Client: The target is a DUF35 domain-containing protein from Nitrosocosmicus, possibly a single domain of it, and the binder is a nanobody.
Target sequence: MSLFDLILQNASYGKLVTSFCVNCNKYMWPPNYICNCCNSKTSLRKIKRVGILLEKTQSNILGREGTFGIGEFGGIRLIGTIKEDVRIGEVIRIHEIGIKNGRLDIKFTILSS
Starting nanobody: EVQLVESGGGQVETGGSLRLSCQASGSLSSFKFMAWFRQRPGKEREFVATIRMANNMLTYGSSVKGRFTISRDNAKSTVYLQMNSLKPEDTAVYYCYANGYISDSWGQGTQVTVSS
Where is the site?

Consultant: It lies largely on the target's strands, including V50, G51, I52, L54, E72 and V91, with loops contributing K48, G74 and G75. Numbering runs sequentially along each chain, without an antibody scheme. All structures and binding outcomes here are computed predictions, not measurements.

Client: The edits are all in the binder, and each design is compared with the best so far, the incumbent. What about M53→I in CDR2, with I102→V and S103→T in CDR3?

Consultant: This design is predicted to improve binding and becomes the incumbent. V102 keeps the target's F20 and N25 but no longer reaches Y27. T103 preserves a backbone hydrogen bond to target K48, and position 53 has no lasting contact either way. Elsewhere, binder N99 gains a hydrogen bond to K48 and W106 meets target L111, while R52 loses its salt bridge to target E72. No single edit can take the credit.

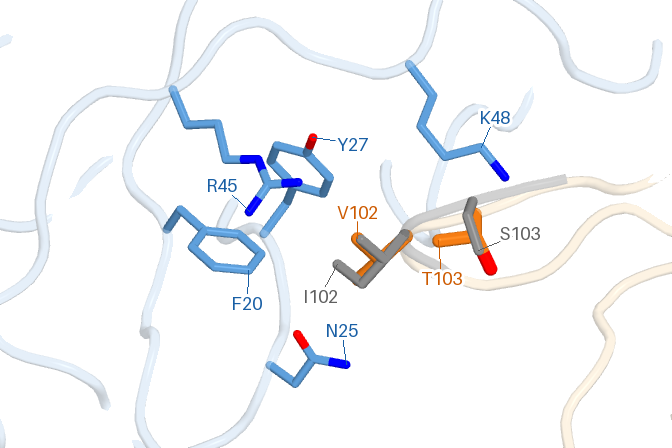
I102→V and S103→T near target F20, N25, Y27 and K48, with old side chains gray, new ones orange and target residues blue. Only one of the repeated predictions is pictured each time, with dashes for its possible hydrogen bonds; the description keeps to bonds found in a majority of the models.

Client: And T59→S in CDR2?

Consultant: Predicted binding is essentially unchanged, so threonine stays. Serine still lies against target G89 and forms a hydrogen bond to the I88 backbone. Both side chains carry a hydroxyl, and threonine's extra methyl seems to matter little.

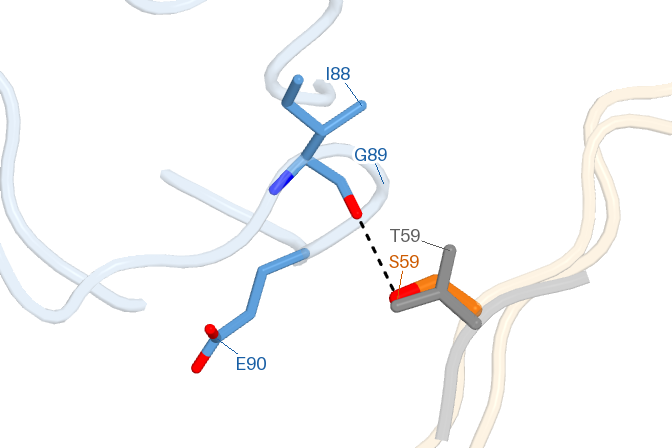
T59→S with target I88, G89 and E90.

Client: What does K32→L do in CDR1?

Consultant: It comes out ahead in the prediction and joins the incumbent. Lysine forms a salt bridge with target E72, whereas leucine rests against G74 and G75. Glycines leave their backbone exposed, which may suit a nonpolar neighbor. Binder R52 now pairs with E72, and D104 with target K48, so the lost bridge may be compensated.

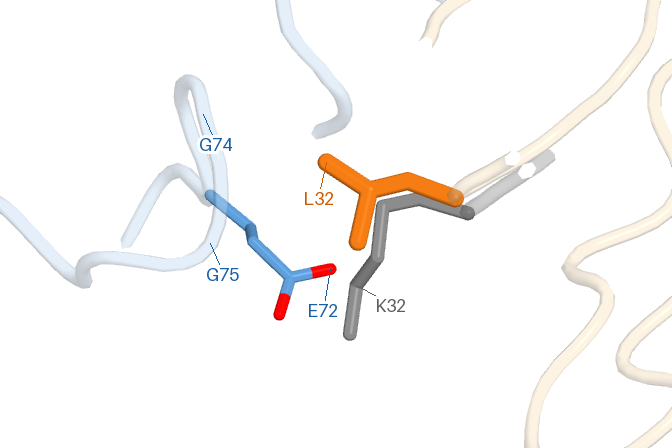
K32→L with target E72, G74 and G75.

Client: How about F31→L in CDR1 with R52→Y in CDR2?

Consultant: The pair is predicted to stabilize the complex, and both edits carry forward. Position 31 makes no persistent contact before or after. Arginine at 52 touches target L54 and pairs with E72, but sits near the positive R77. Tyrosine lies against target I52, L54 and E72 and hydrogen bonds to E72, while binder M57 gains contact with target I88. Keeping a polar partner without the repulsion is a plausible benefit, though neither edit is isolated.

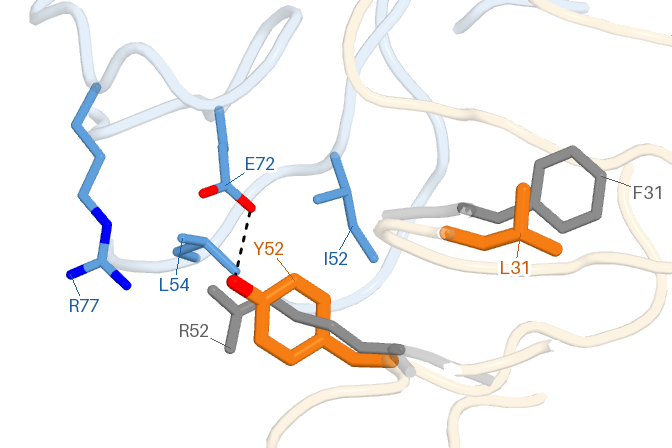
R52→Y and F31→L with target I52, L54, E72 and R77.

Client: What happens with F33→I in CDR1 and Y52→F?

Consultant: Together they are predicted to impair binding severely. No reliable binding arrangement emerges, so the new contacts are unknown. The edits remove the ring covering target G51, I52 and V91 and the hydroxyl that bonds to E72. Either loss could matter.

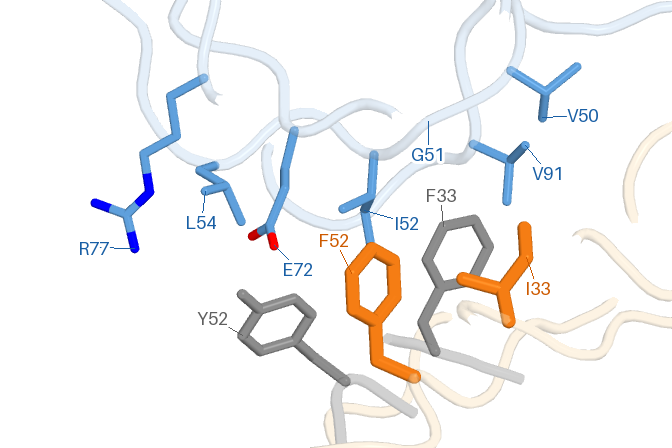
Y52→F and F33→I with target G51, I52, E72 and V91.

Client: And L32→R with F33→W?

Consultant: This is expected to be a weaker binder. Arginine forms a salt bridge to target E72 and keeps G75 but loses G74. Tryptophan retains phenylalanine's contacts and adds target V50, while binder M57 leaves I88. More contact is evidently no guarantee, and the cost could come from either edit.

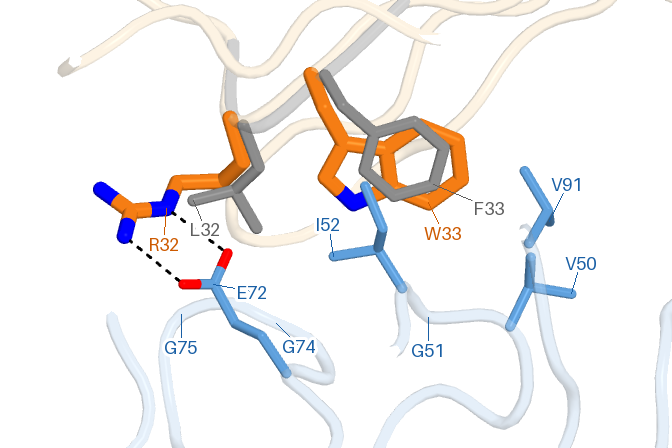
F33→W and L32→R with target V50, I52, E72, G75 and V91.

Client: What about G100→K in CDR3?

Consultant: It finishes about level in the prediction, and glycine stays. The backbone hydrogen bond to target K48 disappears, and lysine finds no steady partner. Binder L32 leaves target G74 and G75, while Y101 picks up G74. That backbone bond appears dispensable.

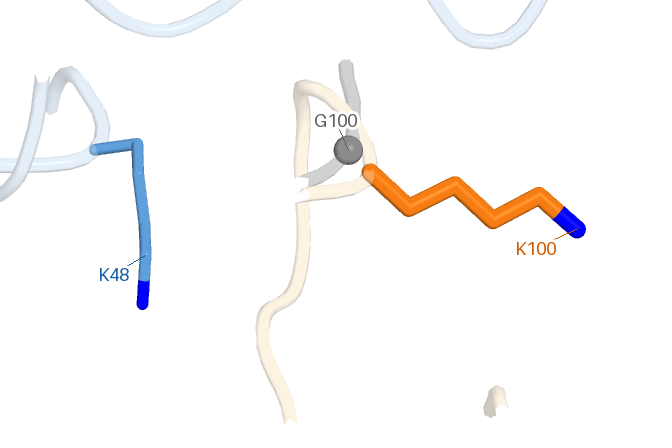
G100→K with target K48.

Client: And F33→V alone?

Consultant: It is expected to hurt badly. The variant has no convincing placement on the target. Valine is hydrophobic too, but probably too short to replace a flat ring across target G51, I52 and V91. This also suggests that F33→I could account for the earlier drop.

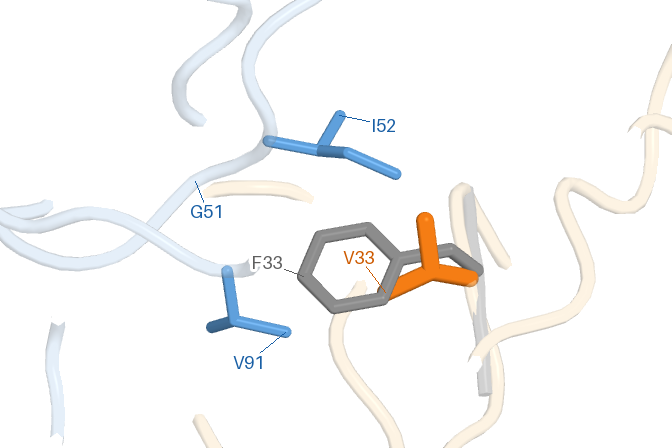
F33→V laid onto the earlier design's pose, with target G51, I52 and V91.

Client: What of Y52→L, with N99→F and Y101→I in CDR3?

Consultant: The design falls far behind in the prediction, and how it would sit is uncertain. Leucine cannot replace tyrosine's hydrogen bond to target E72. Phenylalanine lacks the amide of N99, which bonds to target K48 and the V50 backbone, and the ring beside G75 goes too. Their separate costs are unknown.

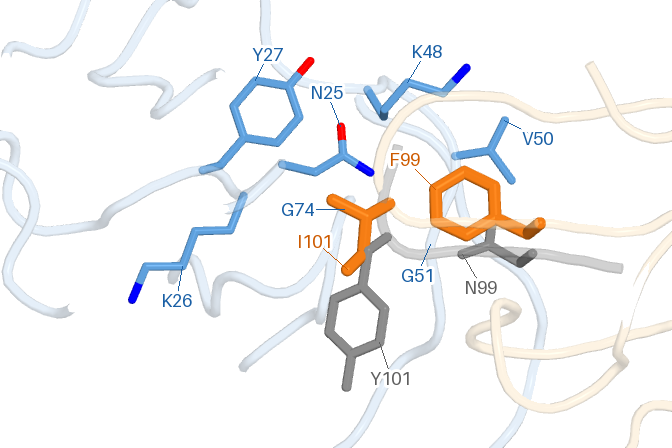
N99→F and Y101→I with target Y27, K48, V50 and G74.

Client: How does A35→I in CDR1 fare with Y101→G?

Consultant: The pair is predicted to destabilize the complex greatly. No dependable bound structure results. Alanine only grazes target V91, and isoleucine may crowd that spot. Glycine removes the side chain lying against target G75 and may loosen the loop. Either could be responsible.

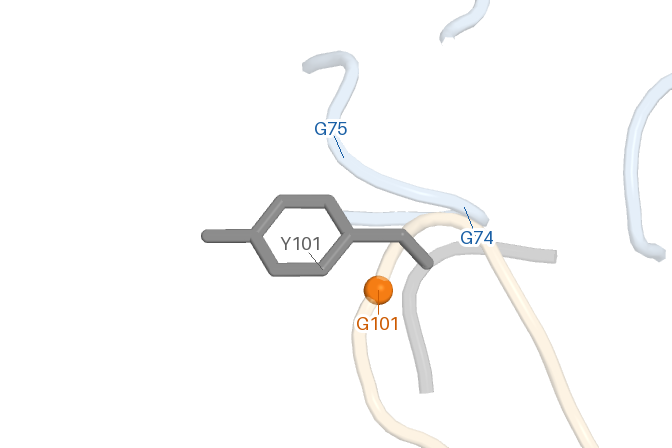
Y101→G with target G74 and G75.

Client: And G100→D?

Consultant: That edit is expected to hurt. The backbone hydrogen bond to target K48 survives, but aspartate gains no salt bridge with it. Binder L32 leaves target G74 and G75, as it does with the neutral G100→K, so the contacts do not explain the difference.

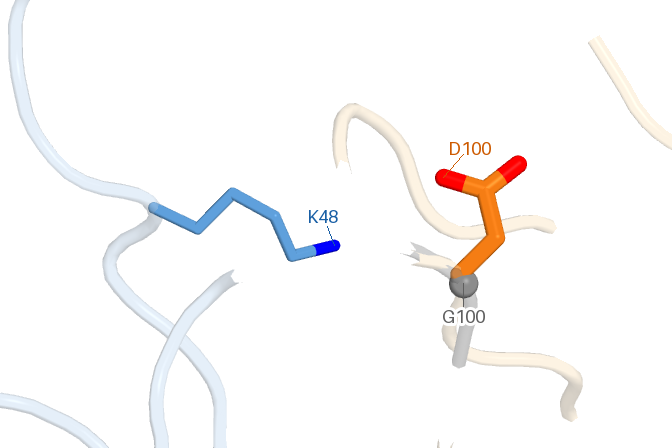
G100→D with target K48.

Client: What about Y52→L with Y97→W and G100→D in CDR3?

Consultant: This is expected to be a much weaker binder. Its position on the target is unresolved. It gives up the hydrogen bond to target E72, enlarges the ring against V50 and includes an aspartate that is unfavorable alone. The blame cannot be divided.

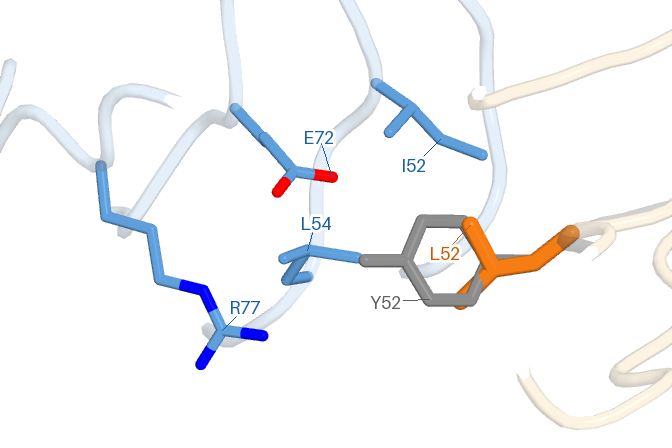
Y52→L laid onto the earlier design's pose, with target I52, L54, E72 and R77.

Client: And L32→M, Y101→G and T103→K?

Consultant: Binding is predicted to stay about the same, so the incumbent stands. Methionine touches target E72 instead of G74 and G75. G101 only skims the surface, and position 103 remains marginal to target K48. Binder N99 and G100 lose their hydrogen bonds to K48, while V102 reaches target Y27. Y101→G is tolerated here, which casts suspicion on its earlier partner, A35→I, without proving it.

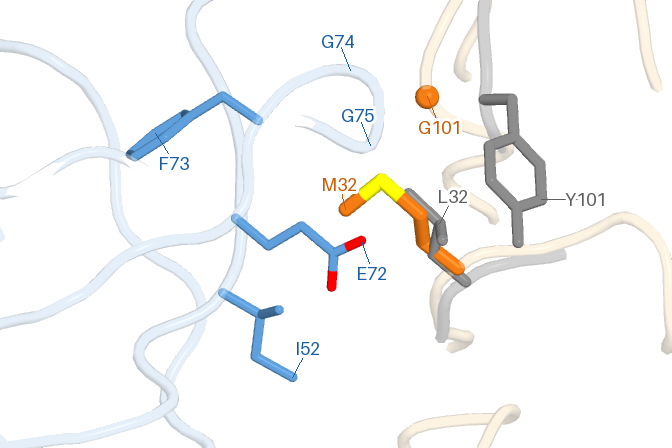
L32→M and Y101→G with target E72, G74 and G75.

Client: What does Y52→D do?

Consultant: It is predicted to impair binding. The ring's contacts with target I52 and L54 vanish, and a negative charge replaces the hydrogen bond donor beside the negative E72. Binder M57 also loses I88. Lost coverage and repulsion may both contribute.

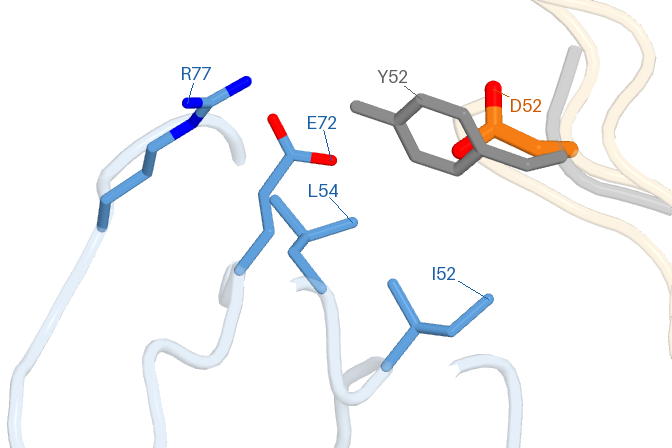
Y52→D with target I52, L54, E72 and R77.

Client: How about Y97→L, G100→Q and D104→W, all in CDR3?

Consultant: They are expected to hurt considerably. The prediction offers no trustworthy arrangement to inspect. The edits remove the ring against target V50, restrict the backbone at 100 and eliminate the acid paired with K48, but none is isolated.

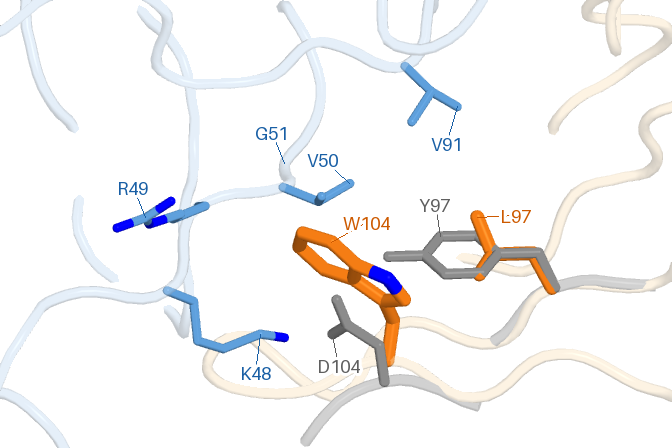
D104→W and Y97→L laid onto the earlier design's pose, with target K48 and V50.

Client: And Y52→R with Y101→R?

Consultant: The prediction shows little change, and both tyrosines stay. R52 again touches target L54 and pairs with E72, close to R77. R101 leaves target G75 and merely brushes its surroundings. Arginine therefore looks workable at 52 in this combination, which cautions against crediting tyrosine alone for the earlier gain.

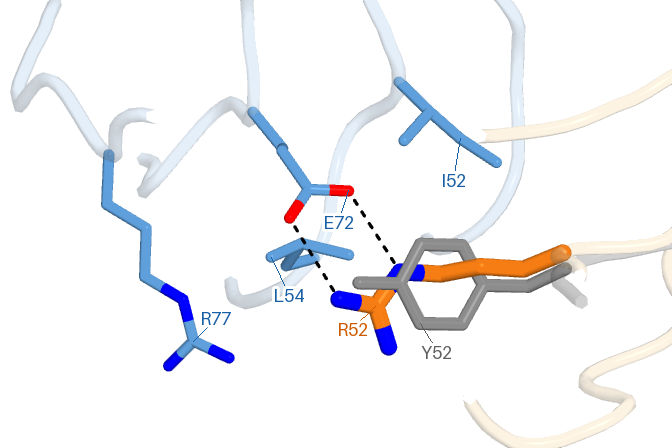
Y52→R with target I52, L54, E72 and R77.

Client: What about F33→H, A35→S and G100→D?

Consultant: This design comes out well behind in the prediction. No clear binding mode appears. Histidine and serine bring polar groups toward target V91, which probably prefers nonpolar neighbors, but the unfavorable aspartate is present too.

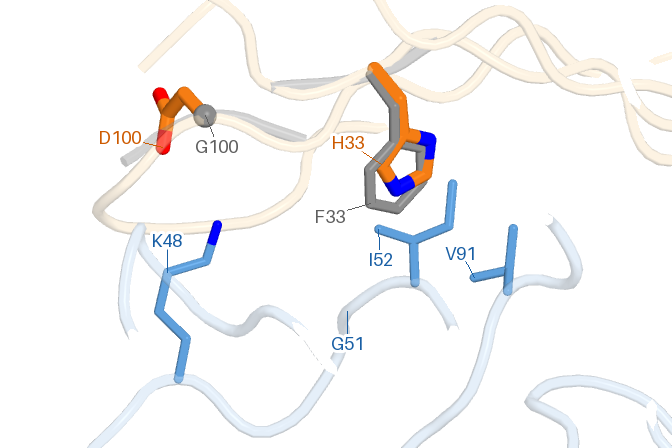
F33→H and G100→D laid onto the earlier design's pose, with target K48, G51, I52 and V91.

Client: And Y52→S?

Consultant: Serine is predicted to destabilize the complex. It holds no lasting contact with target I52, L54 or E72, and binder M57 loses I88. A hydroxyl apparently needs tyrosine's reach here. Since serine is uncharged, repulsion need not be the whole story for aspartate.

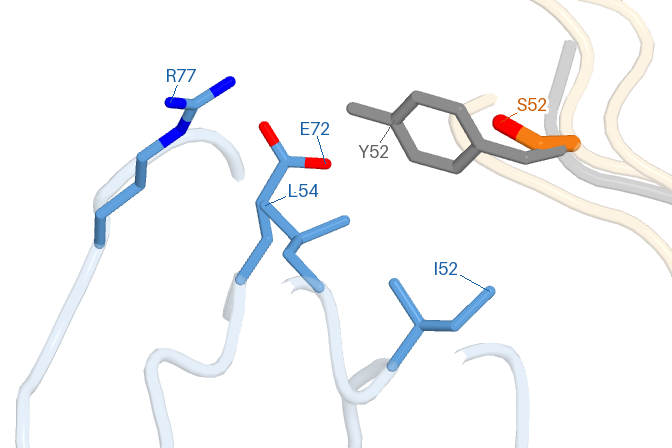
Y52→S with target I52, L54, E72 and R77.

Client: What happens with G100→D and D104→E?

Consultant: They are predicted to impair binding sharply. D100 loses the backbone bond to target K48 and only grazes G74. E104 lies against target V50 instead of forming a salt bridge with K48. The drop exceeds that of G100→D alone, suggesting that the longer acid adds a cost in this setting.

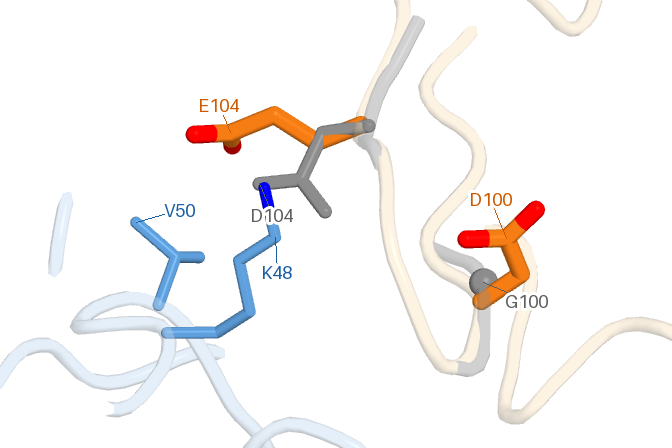
G100→D and D104→E with target K48 and V50.

Client: Which design is best overall?

Consultant: The incumbent carrying F31→L, K32→L, R52→Y, M53→I, I102→V and S103→T. It is expected to be a much stronger binder than the start, and its interface is modeled with confidence.
Final nanobody: EVQLVESGGGQVETGGSLRLSCQASGSLSSLLFMAWFRQRPGKEREFVATIYIANNMLTYGSSVKGRFTISRDNAKSTVYLQMNSLKPEDTAVYYCYANGYVTDSWGQGTQVTVSS

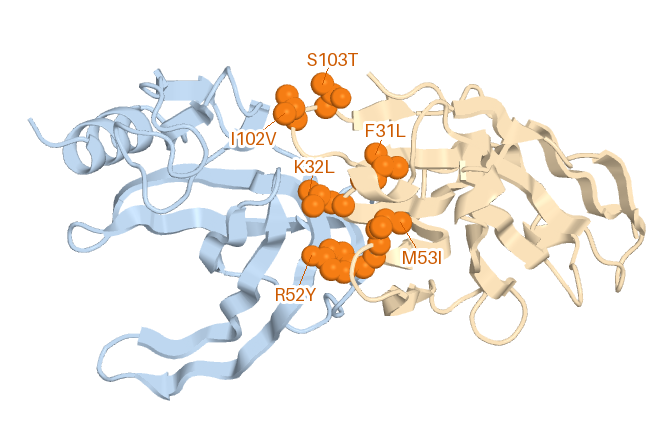
The whole final complex, with the target pale blue, the binder pale orange and side chains that differ from the start as orange spheres.

Client: So what does this target want from a binder?

Consultant: The predictions favor a nonpolar aromatic at binder 33, preferably phenylalanine, over target G51, I52 and V91. At 52 they favor a long side chain that reaches target L54 and offers E72 a polar partner, with tyrosine in the best design. Leucine is preferred to lysine at 32, beside target G74 and G75.

In CDR3, the favored design keeps Y97 and N99 against target V50 and pairs D104 with K48, though these positions change only in combinations. Framework F37 and F47 cover target V91, but their importance is untested. Positions 59 and 101 appear more forgiving.

The predictions argue against a small side chain at 33, a short or acidic one at 52, and aspartate at 100, especially alongside glutamate at 104.